User: The target is the bacterial CRISPR type III-A-associated protein Csm2: MAFQHASLANGRWRTLSLAEQLGNIGSEVHRARLAQHTNEQRFLAARDRALELFELTLADPRWKGRLREIARVLEVFCDAVTGGKEYDSSLESLEKYFDHFALAARK

The starting nanobody, numbered sequentially like the target, is: EVQLVESGGGLVQPGGSLTLSCAASGFTISTYFLAWYRQAPGKKRELVAFILTSGTTDYMDSVKGRFTISRDNAKNSVYLQMNSLRAEDTAVYYCAAISRTTGQQSWGQGTLVTVSS

Backbone model:
């Protein structure tokens, strides 16, 4: 299947650490937060890209011992982009979680 | 409009088997991540198994090799085959669907599985 992130579609995603994968997802969360109430088209595009990256991370067999943690983050993200009704989630609070991994991945 | 309805729960002896079914209505499951969760008395709900839109599956460690998740897009249903059941598998089992395209989450009402001699 095709991915919107062409460089990741060739299997490079599985060469990234979990911190690097979460950092990439966090970049899309950041973009979604910035657009959420100002530019619907950009918001939906960032949402779609984040969902694609979550799927790639969930499919990575290296993280099987962390399945519940990663699935929980996905649940929170999905709640945030659909109105916060399940967990009162916001993209702002979720973004802070991802900022930690973005910094770690740069080193 | 959007509903997930679980069935197949019941009382079973240790070592026994059950098949849980989850029928979706109001949407087509083909673009959804599908999962089974369970919640035992006094515990938080935990992910048991998931199946991605690609067909890739994974399981929590304690059920690996005993449980199998599957999807049948033609019947708009997802299943959990549970073999070699143990007392610690006793829980209410919930079917969940997460839209790959929008992030919308849908949950069933749950079906009780009791593993007891």
């Amino acid at each position: 299947m095709a991915f919107q992130h062409a460089s990741l579609a060739n299997g490079r995603w599985r060469t990234l650490s979990l911190a690097e994968q979460l950092g990439n997802i966090g970049s899309e969360v950041h973009r979604a937060r910035l657009a959420q109430h100002t530019n619907e088209q950009r918001f939906l595009a960032a949402r779609d890209r984040a969902l694609e990256l979550f799927e790639l991370t969930l499919a990575d067999p290296r993280w099987k011992g962390r399945l519940r943690e990663i699935a929980r983050v996905l649940e929170v993200f999905c709640d945030a982009v659909t109105g916060g009704k399940e967990y009162d989630s916001s993209l702002e609070s979720l973004e802070k979680y991802f900022d930690h991994f973005a910094l770690a991945a740069r080193k | 409009e959007v509903q997930l309805v679980e069935s197949g729960g019941g009382l079973v002896q240790p070592g026994g088997s059950l098949t849980l079914s989850c029928a979706a209505s109001g949407f087509t499951i083909s673009t959804y991540f599908l999962a089974w969760y369970r919640q035992a008395p006094g515990k938080k709900r935990e992910l048991v198994a998931f199946i991605l839109t690609s067909g890739t599956t994974d399981y929590m460690d304690s059920v690996k090799g005993r449980f199998t998740i599957s999807r049948d897009n033609a019947k708009n249903s997802v299943y959990l085959q549970m073999n070699s059941l143990r007392a610690e598998d006793t829980a209410v089992y919930y079917c969940a669907a997460i839209s790959r395209t929008t992030g919308q989450q849908s949950w069933g009402q749950g079906t009780l599985v009791t593993v007891s001699s």

Model: Every structure and outcome here is computed by prediction, and none is measured.

User: Does the binder gain or lose affinity with T53→S + S54→N?

Model: It is predicted to lose affinity. In CDR2, T53 hydrogen-bonds to target E55, whereas S53 only grazes it, and position 54 stays marginal. The lost bond is a plausible cause, though the two replacements are not separated.

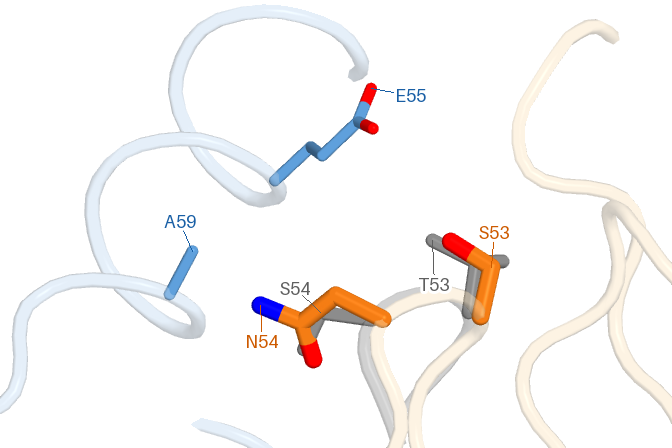
T53→S + S54→N near target E55 and A59, with the old binder overlaid on the new pose, old side chains gray, new ones orange and target residues blue. In every panel, a dashed line is a polar contact in that particular model; a bond that most other predictions lack is treated as absent in the text.

User: Is Y59→T good or bad for binding?

Model: Neither, by prediction. Y59 in CDR2 only brushes target L67, and T59 makes no lasting contact, so little seems to be at stake. The starting design remains the incumbent.

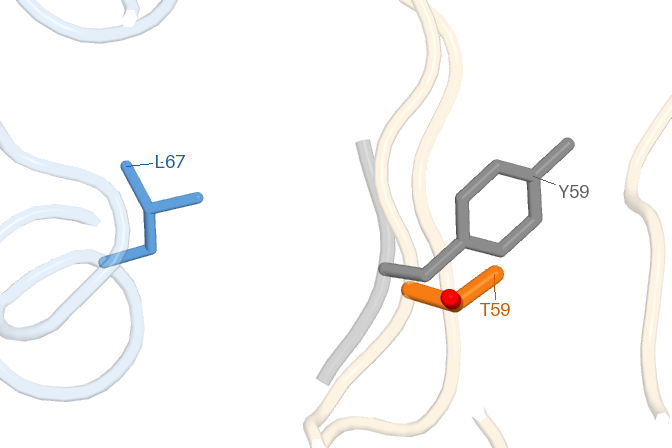
Y59→T beside target L67.

User: What happens when the binder carries L52→Q + T102→A?

Model: Predicted binding deteriorates sharply. L52 in CDR2 rests against target E55, L58 and A59, and T102 in CDR3 against target R47. The mutant cannot be placed reliably, so a mismatch between polar glutamine and that partly hydrophobic patch is only a guess.

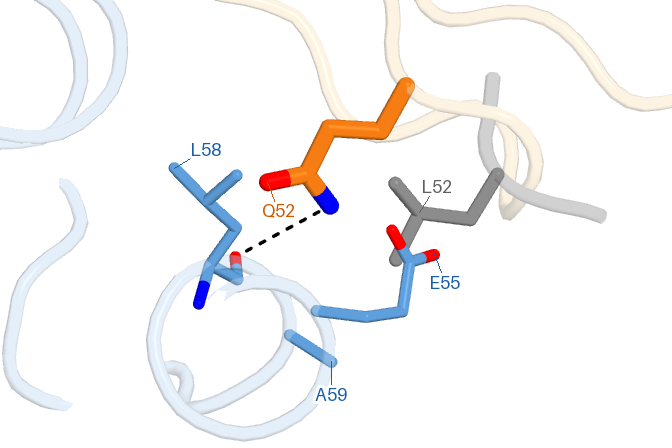
L52→Q with target E55, L58 and A59.

User: Should I expect D58→N to boost binding?

Model: Yes, a boost is predicted, and this mutant becomes the incumbent. The CDR2 aspartate lies against target K64, while asparagine hydrogen-bonds to the backbone of target L58 and meets L67. Its amide can donate a hydrogen bond where a carboxylate cannot, which probably explains the gain.

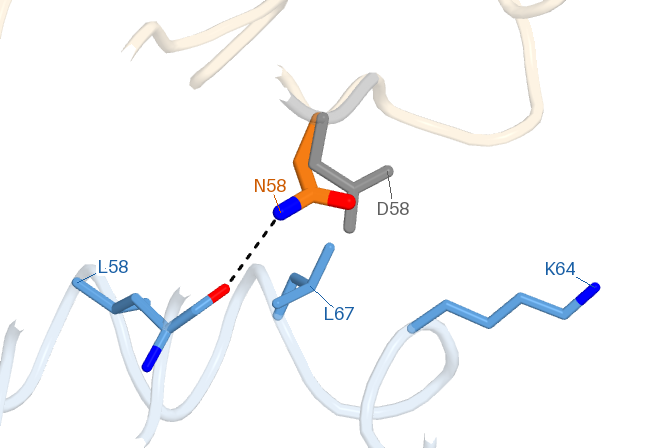
D58→N among target L58, K64 and L67.

User: Relative to that incumbent, is the Q105→R mutant tighter or looser?

Model: Looser, as modelled. Q105 in CDR3 hydrogen-bonds to the backbone of target E75 and touches C78. Arginine instead forms a salt bridge with target E75 and a hydrogen bond to Y87. These attractive pairings apparently fail to repay the contacts given up.

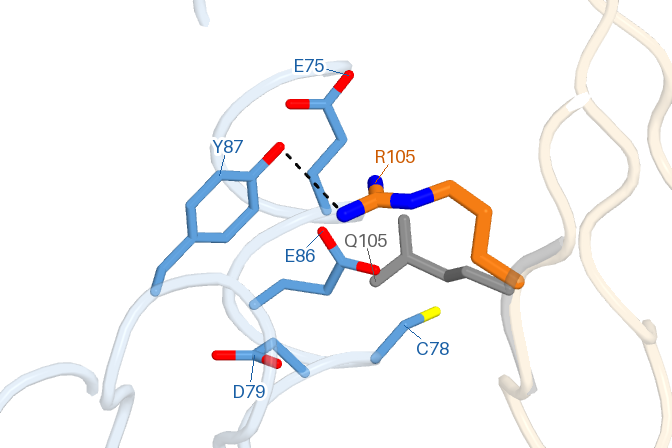
Q105→R with target E75, C78 and Y87.

User: Does T56→M + G103→F strengthen binding?

Model: No, predicted binding weakens. Position 56 in CDR2 touches target A59 either way. In CDR3, glycine makes scant contact, while phenylalanine reaches target R47, L51, F77 and V81. However, binder F33 loses target E55 and binder R100 loses target E52, so the added bulk of either replacement may displace other contacts.

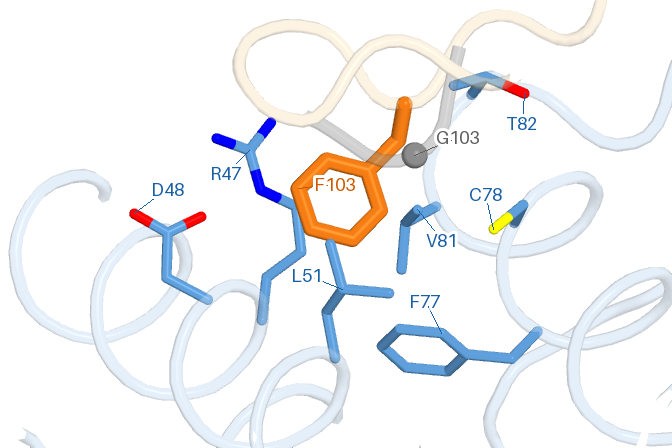
G103→F with target R47, L51, F77 and V81.

User: Does the L52→F mutant gain or lose affinity against the incumbent?

Model: It loses predicted affinity. Phenylalanine meets the same target residues as leucine: E55, L58 and A59. Its neighbors rearrange, though, and binder T53 loses a backbone hydrogen bond to target E55, suggesting that the ring fits less comfortably.

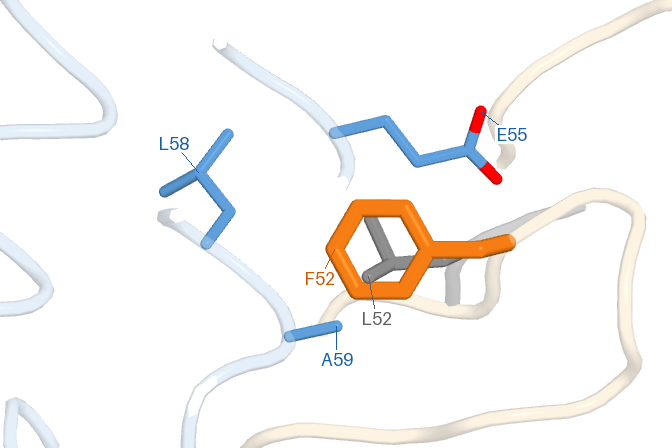
L52→F against target E55, L58 and A59.

User: Good or bad for binding: N58→E + I98→L?

Model: Bad, the prediction says. Glutamate keeps the contact with target L67 but loses the bond to the backbone of target L58, consistent with a need for a donor there. In CDR3, L98 adds target L74 to the C78 contact that isoleucine makes. Neither replacement is tested alone.

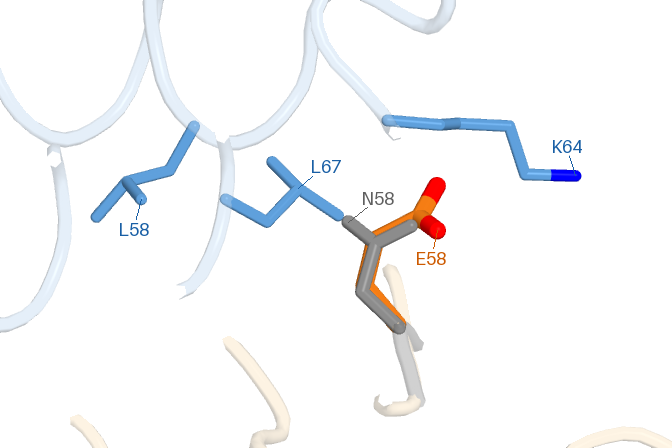
N58→E near target L58, K64 and L67.

User: What happens to binding with F33→Y?

Model: It is expected to deteriorate. F33 in CDR1 sits against target E55 and L74, while tyrosine keeps L74 and trades E55 for L58. The added hydroxyl may be poorly accommodated beside those leucines.

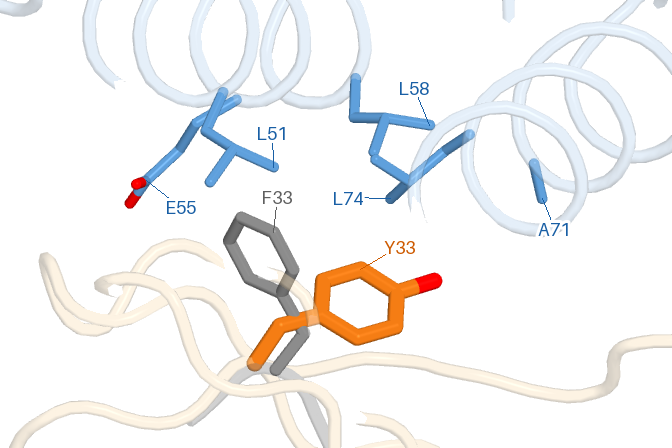
F33→Y with target E55, L58 and L74.

User: Should I expect a boost from F33→L + G103→A?

Model: Yes, modelled binding improves, and both replacements join the incumbent. L33 keeps target E55 and gives up L74, which binder I98 now covers. A103 settles against target R47, L51 and C78, and binder T102 gains a backbone hydrogen bond to R47. A methyl group may fill space that glycine leaves empty, but the credit cannot be divided.

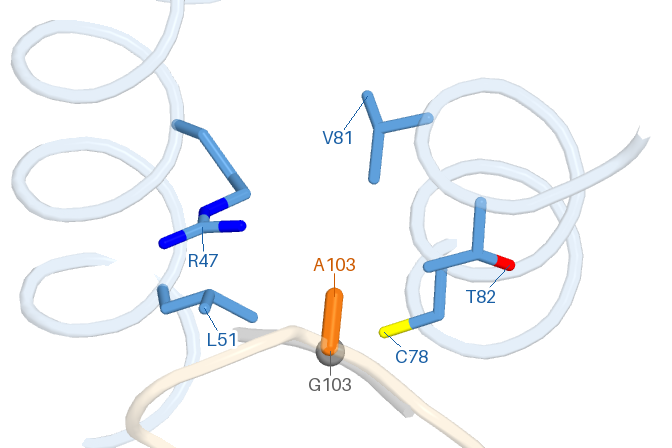
G103→A with target R47, L51 and C78.

User: Is the S99→R + T101→D mutant a tighter or a looser binder?

Model: Looser, by prediction. In CDR3, S99 skims target L51 and R99 finds no stable partner. D101 retains threonine's backbone hydrogen bond to target R47 without adding a salt bridge. The harm may be indirect, since binder T102 loses its bond to R47 and binder L52 loses target E55.

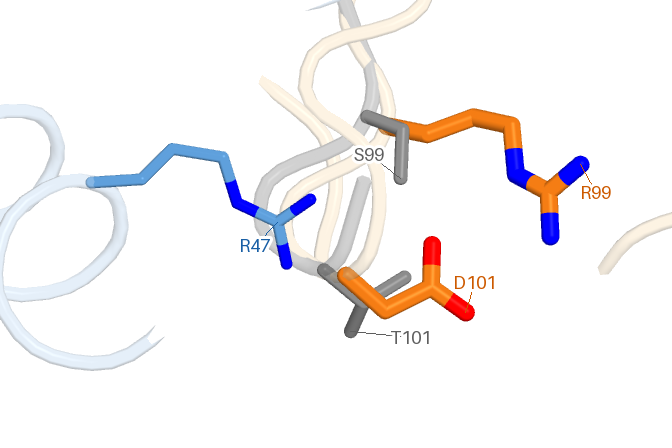
S99→R + T101→D near target R47.

User: Does T53→H strengthen binding?

Model: No, computed binding becomes much weaker. Threonine nestles against target E55 and makes both side-chain and backbone hydrogen bonds to it. Histidine keeps only the backbone bond, and binder R100 loses target L51 and E52. Together with the serine mutant, this suggests that threonine's shape matters as well as its hydroxyl.

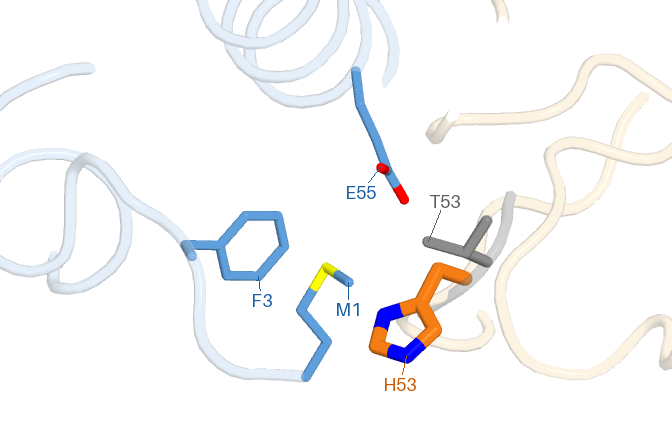
T53→H with target M1, F3 and E55.

User: Does the binder gain or lose affinity with A103→N?

Model: It is predicted to lose a great deal. Alanine fits against target R47, L51 and C78, whereas the mutant has no dependable binding arrangement to inspect. Asparagine is plausibly too large or too polar for this spot.

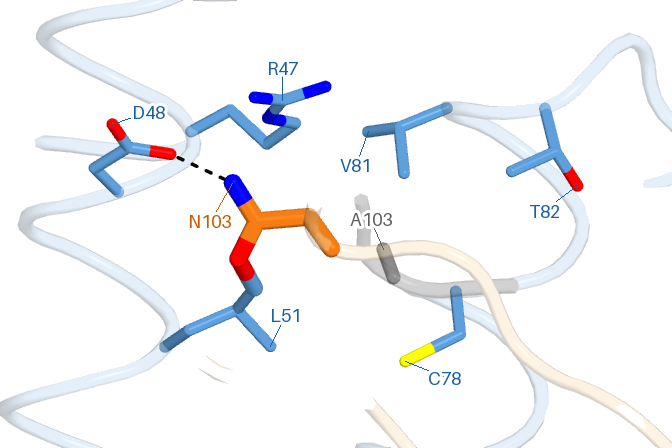
A103→N with target R47, L51 and C78.

User: Is T102→Q + A103→I good or bad for binding?

Model: Very bad, as modelled. The incumbent's T102 bonds to target R47 with A103 tucked alongside, but the mutant's placement is too uncertain to assign contacts. Crowding by isoleucine would agree with the other large residues at 103, although glutamine may contribute.

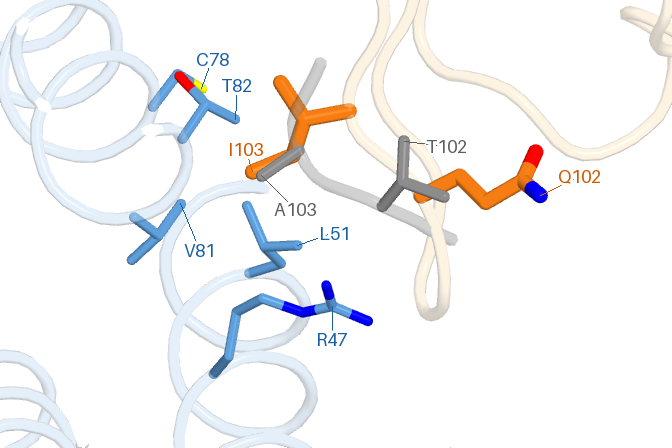
T102→Q + A103→I near target R47, L51 and C78.

User: What happens when the binder carries I98→F + S99→M?

Model: Predicted binding falls steeply. I98 lies against target L74 and C78, while phenylalanine meets E75 instead. M99 has no persistent contact, and binder R100 loses target L51. Leaving the hydrophobic patch may be the main cost, though the pair leaves that unproven.

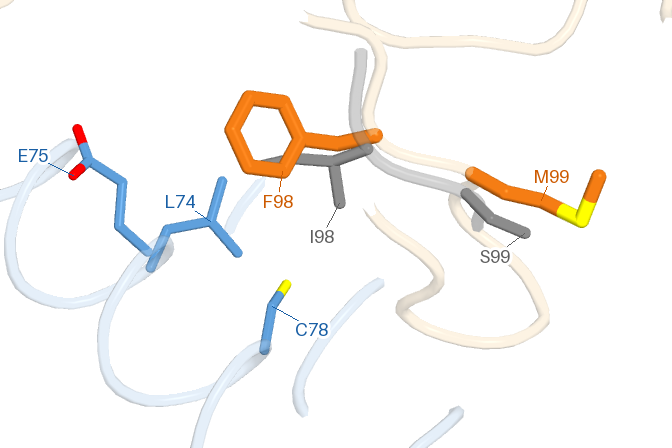
I98→F + S99→M with target L74, E75 and C78.

User: Should I expect I98→L + Q105→I to boost binding?

Model: Yes, a gain is predicted, and both are carried forward. L98 preserves the contacts with target L74 and C78. I105 gives up glutamine's hydrogen bond but stays against target E75 and C78. Binder R45 gains a salt bridge with target E86, while binder A103 loses target L51. Aliphatic side chains may suit the surface around C78, but I98→L also appears in a losing pair, so its own value is unclear.

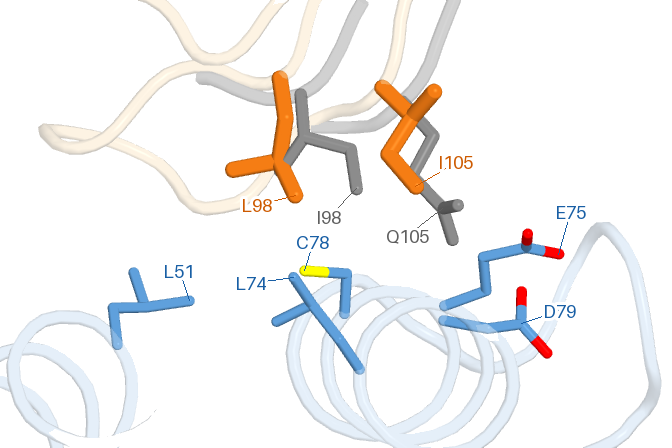
I98→L + Q105→I with target L74, E75 and C78.

User: Relative to the incumbent, is L33→G + Q104→G tighter or looser?

Model: Far looser, in the prediction. G33 loses leucine's contact with target E55, while position 104 in CDR3 hardly reaches target T82 either way. The missing leucine could be responsible, as could extra loop flexibility from the glycines.

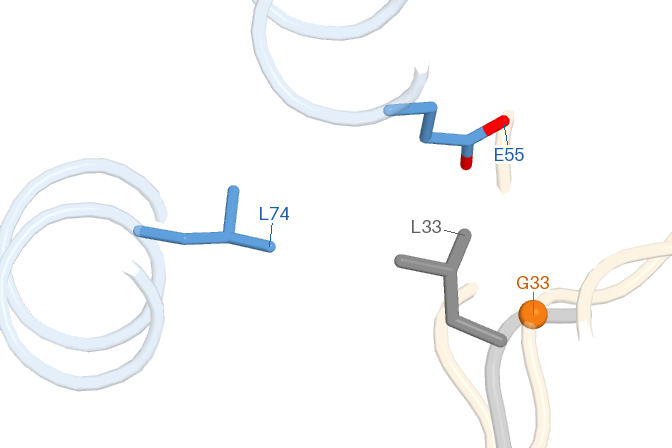
L33→G near target E55 and L74.

User: Which design is best overall?

Model: The one carrying F33→L + D58→N + I98→L + G103→A + Q105→I. It is predicted to bind far better than the start, with a confidently modelled interface.

Its sequence is: EVQLVESGGGLVQPGGSLTLSCAASGFTISTYLLAWYRQAPGKKRELVAFILTSGTTNYMDSVKGRFTISRDNAKNSVYLQMNSLRAEDTAVYYCAALSRTTAQISWGQGTLVTVSS

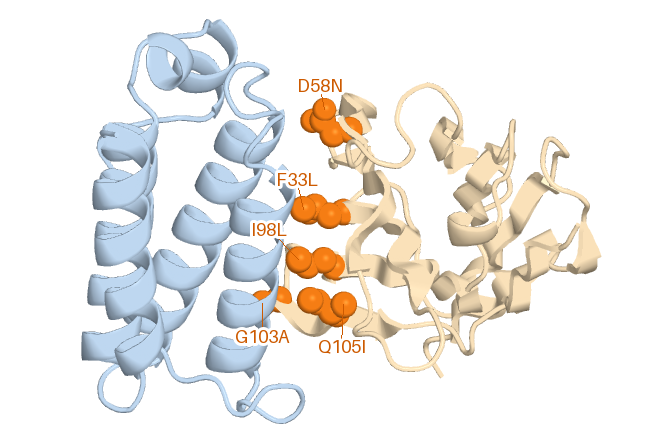
The final complex, with the target pale blue, the binder pale orange and side chains that differ from the start as orange spheres.

User: What does this target want from a binder?

Model: The predictions favor surrounding target E55 with binder T53 for hydrogen bonds, R100 for a salt bridge, and medium-sized hydrophobic side chains, L33 and L52. At binder position 58 they favor a neutral amide that bonds to the target backbone.

In CDR3, they favor aliphatic residues at 98 and 105 and a small alanine at 103, all gathered around target C78, with backbone hydrogen bonds linking 101 and 102 to target R47. The framework also takes part, though it is never varied: binder Y37, R45 and E46 pair with target E75, E86 and R68, respectively.

Single replacements argue against tyrosine at 33, phenylalanine at 52, histidine at 53, asparagine at 103 and arginine at 105. Paired ones caution, less directly, against glycine at 33, glutamine at 52, glutamate at 58, a ring at 98 and bulk at 99 or 103. Overall, the predictions favor modest side chains that leave neighboring contacts intact.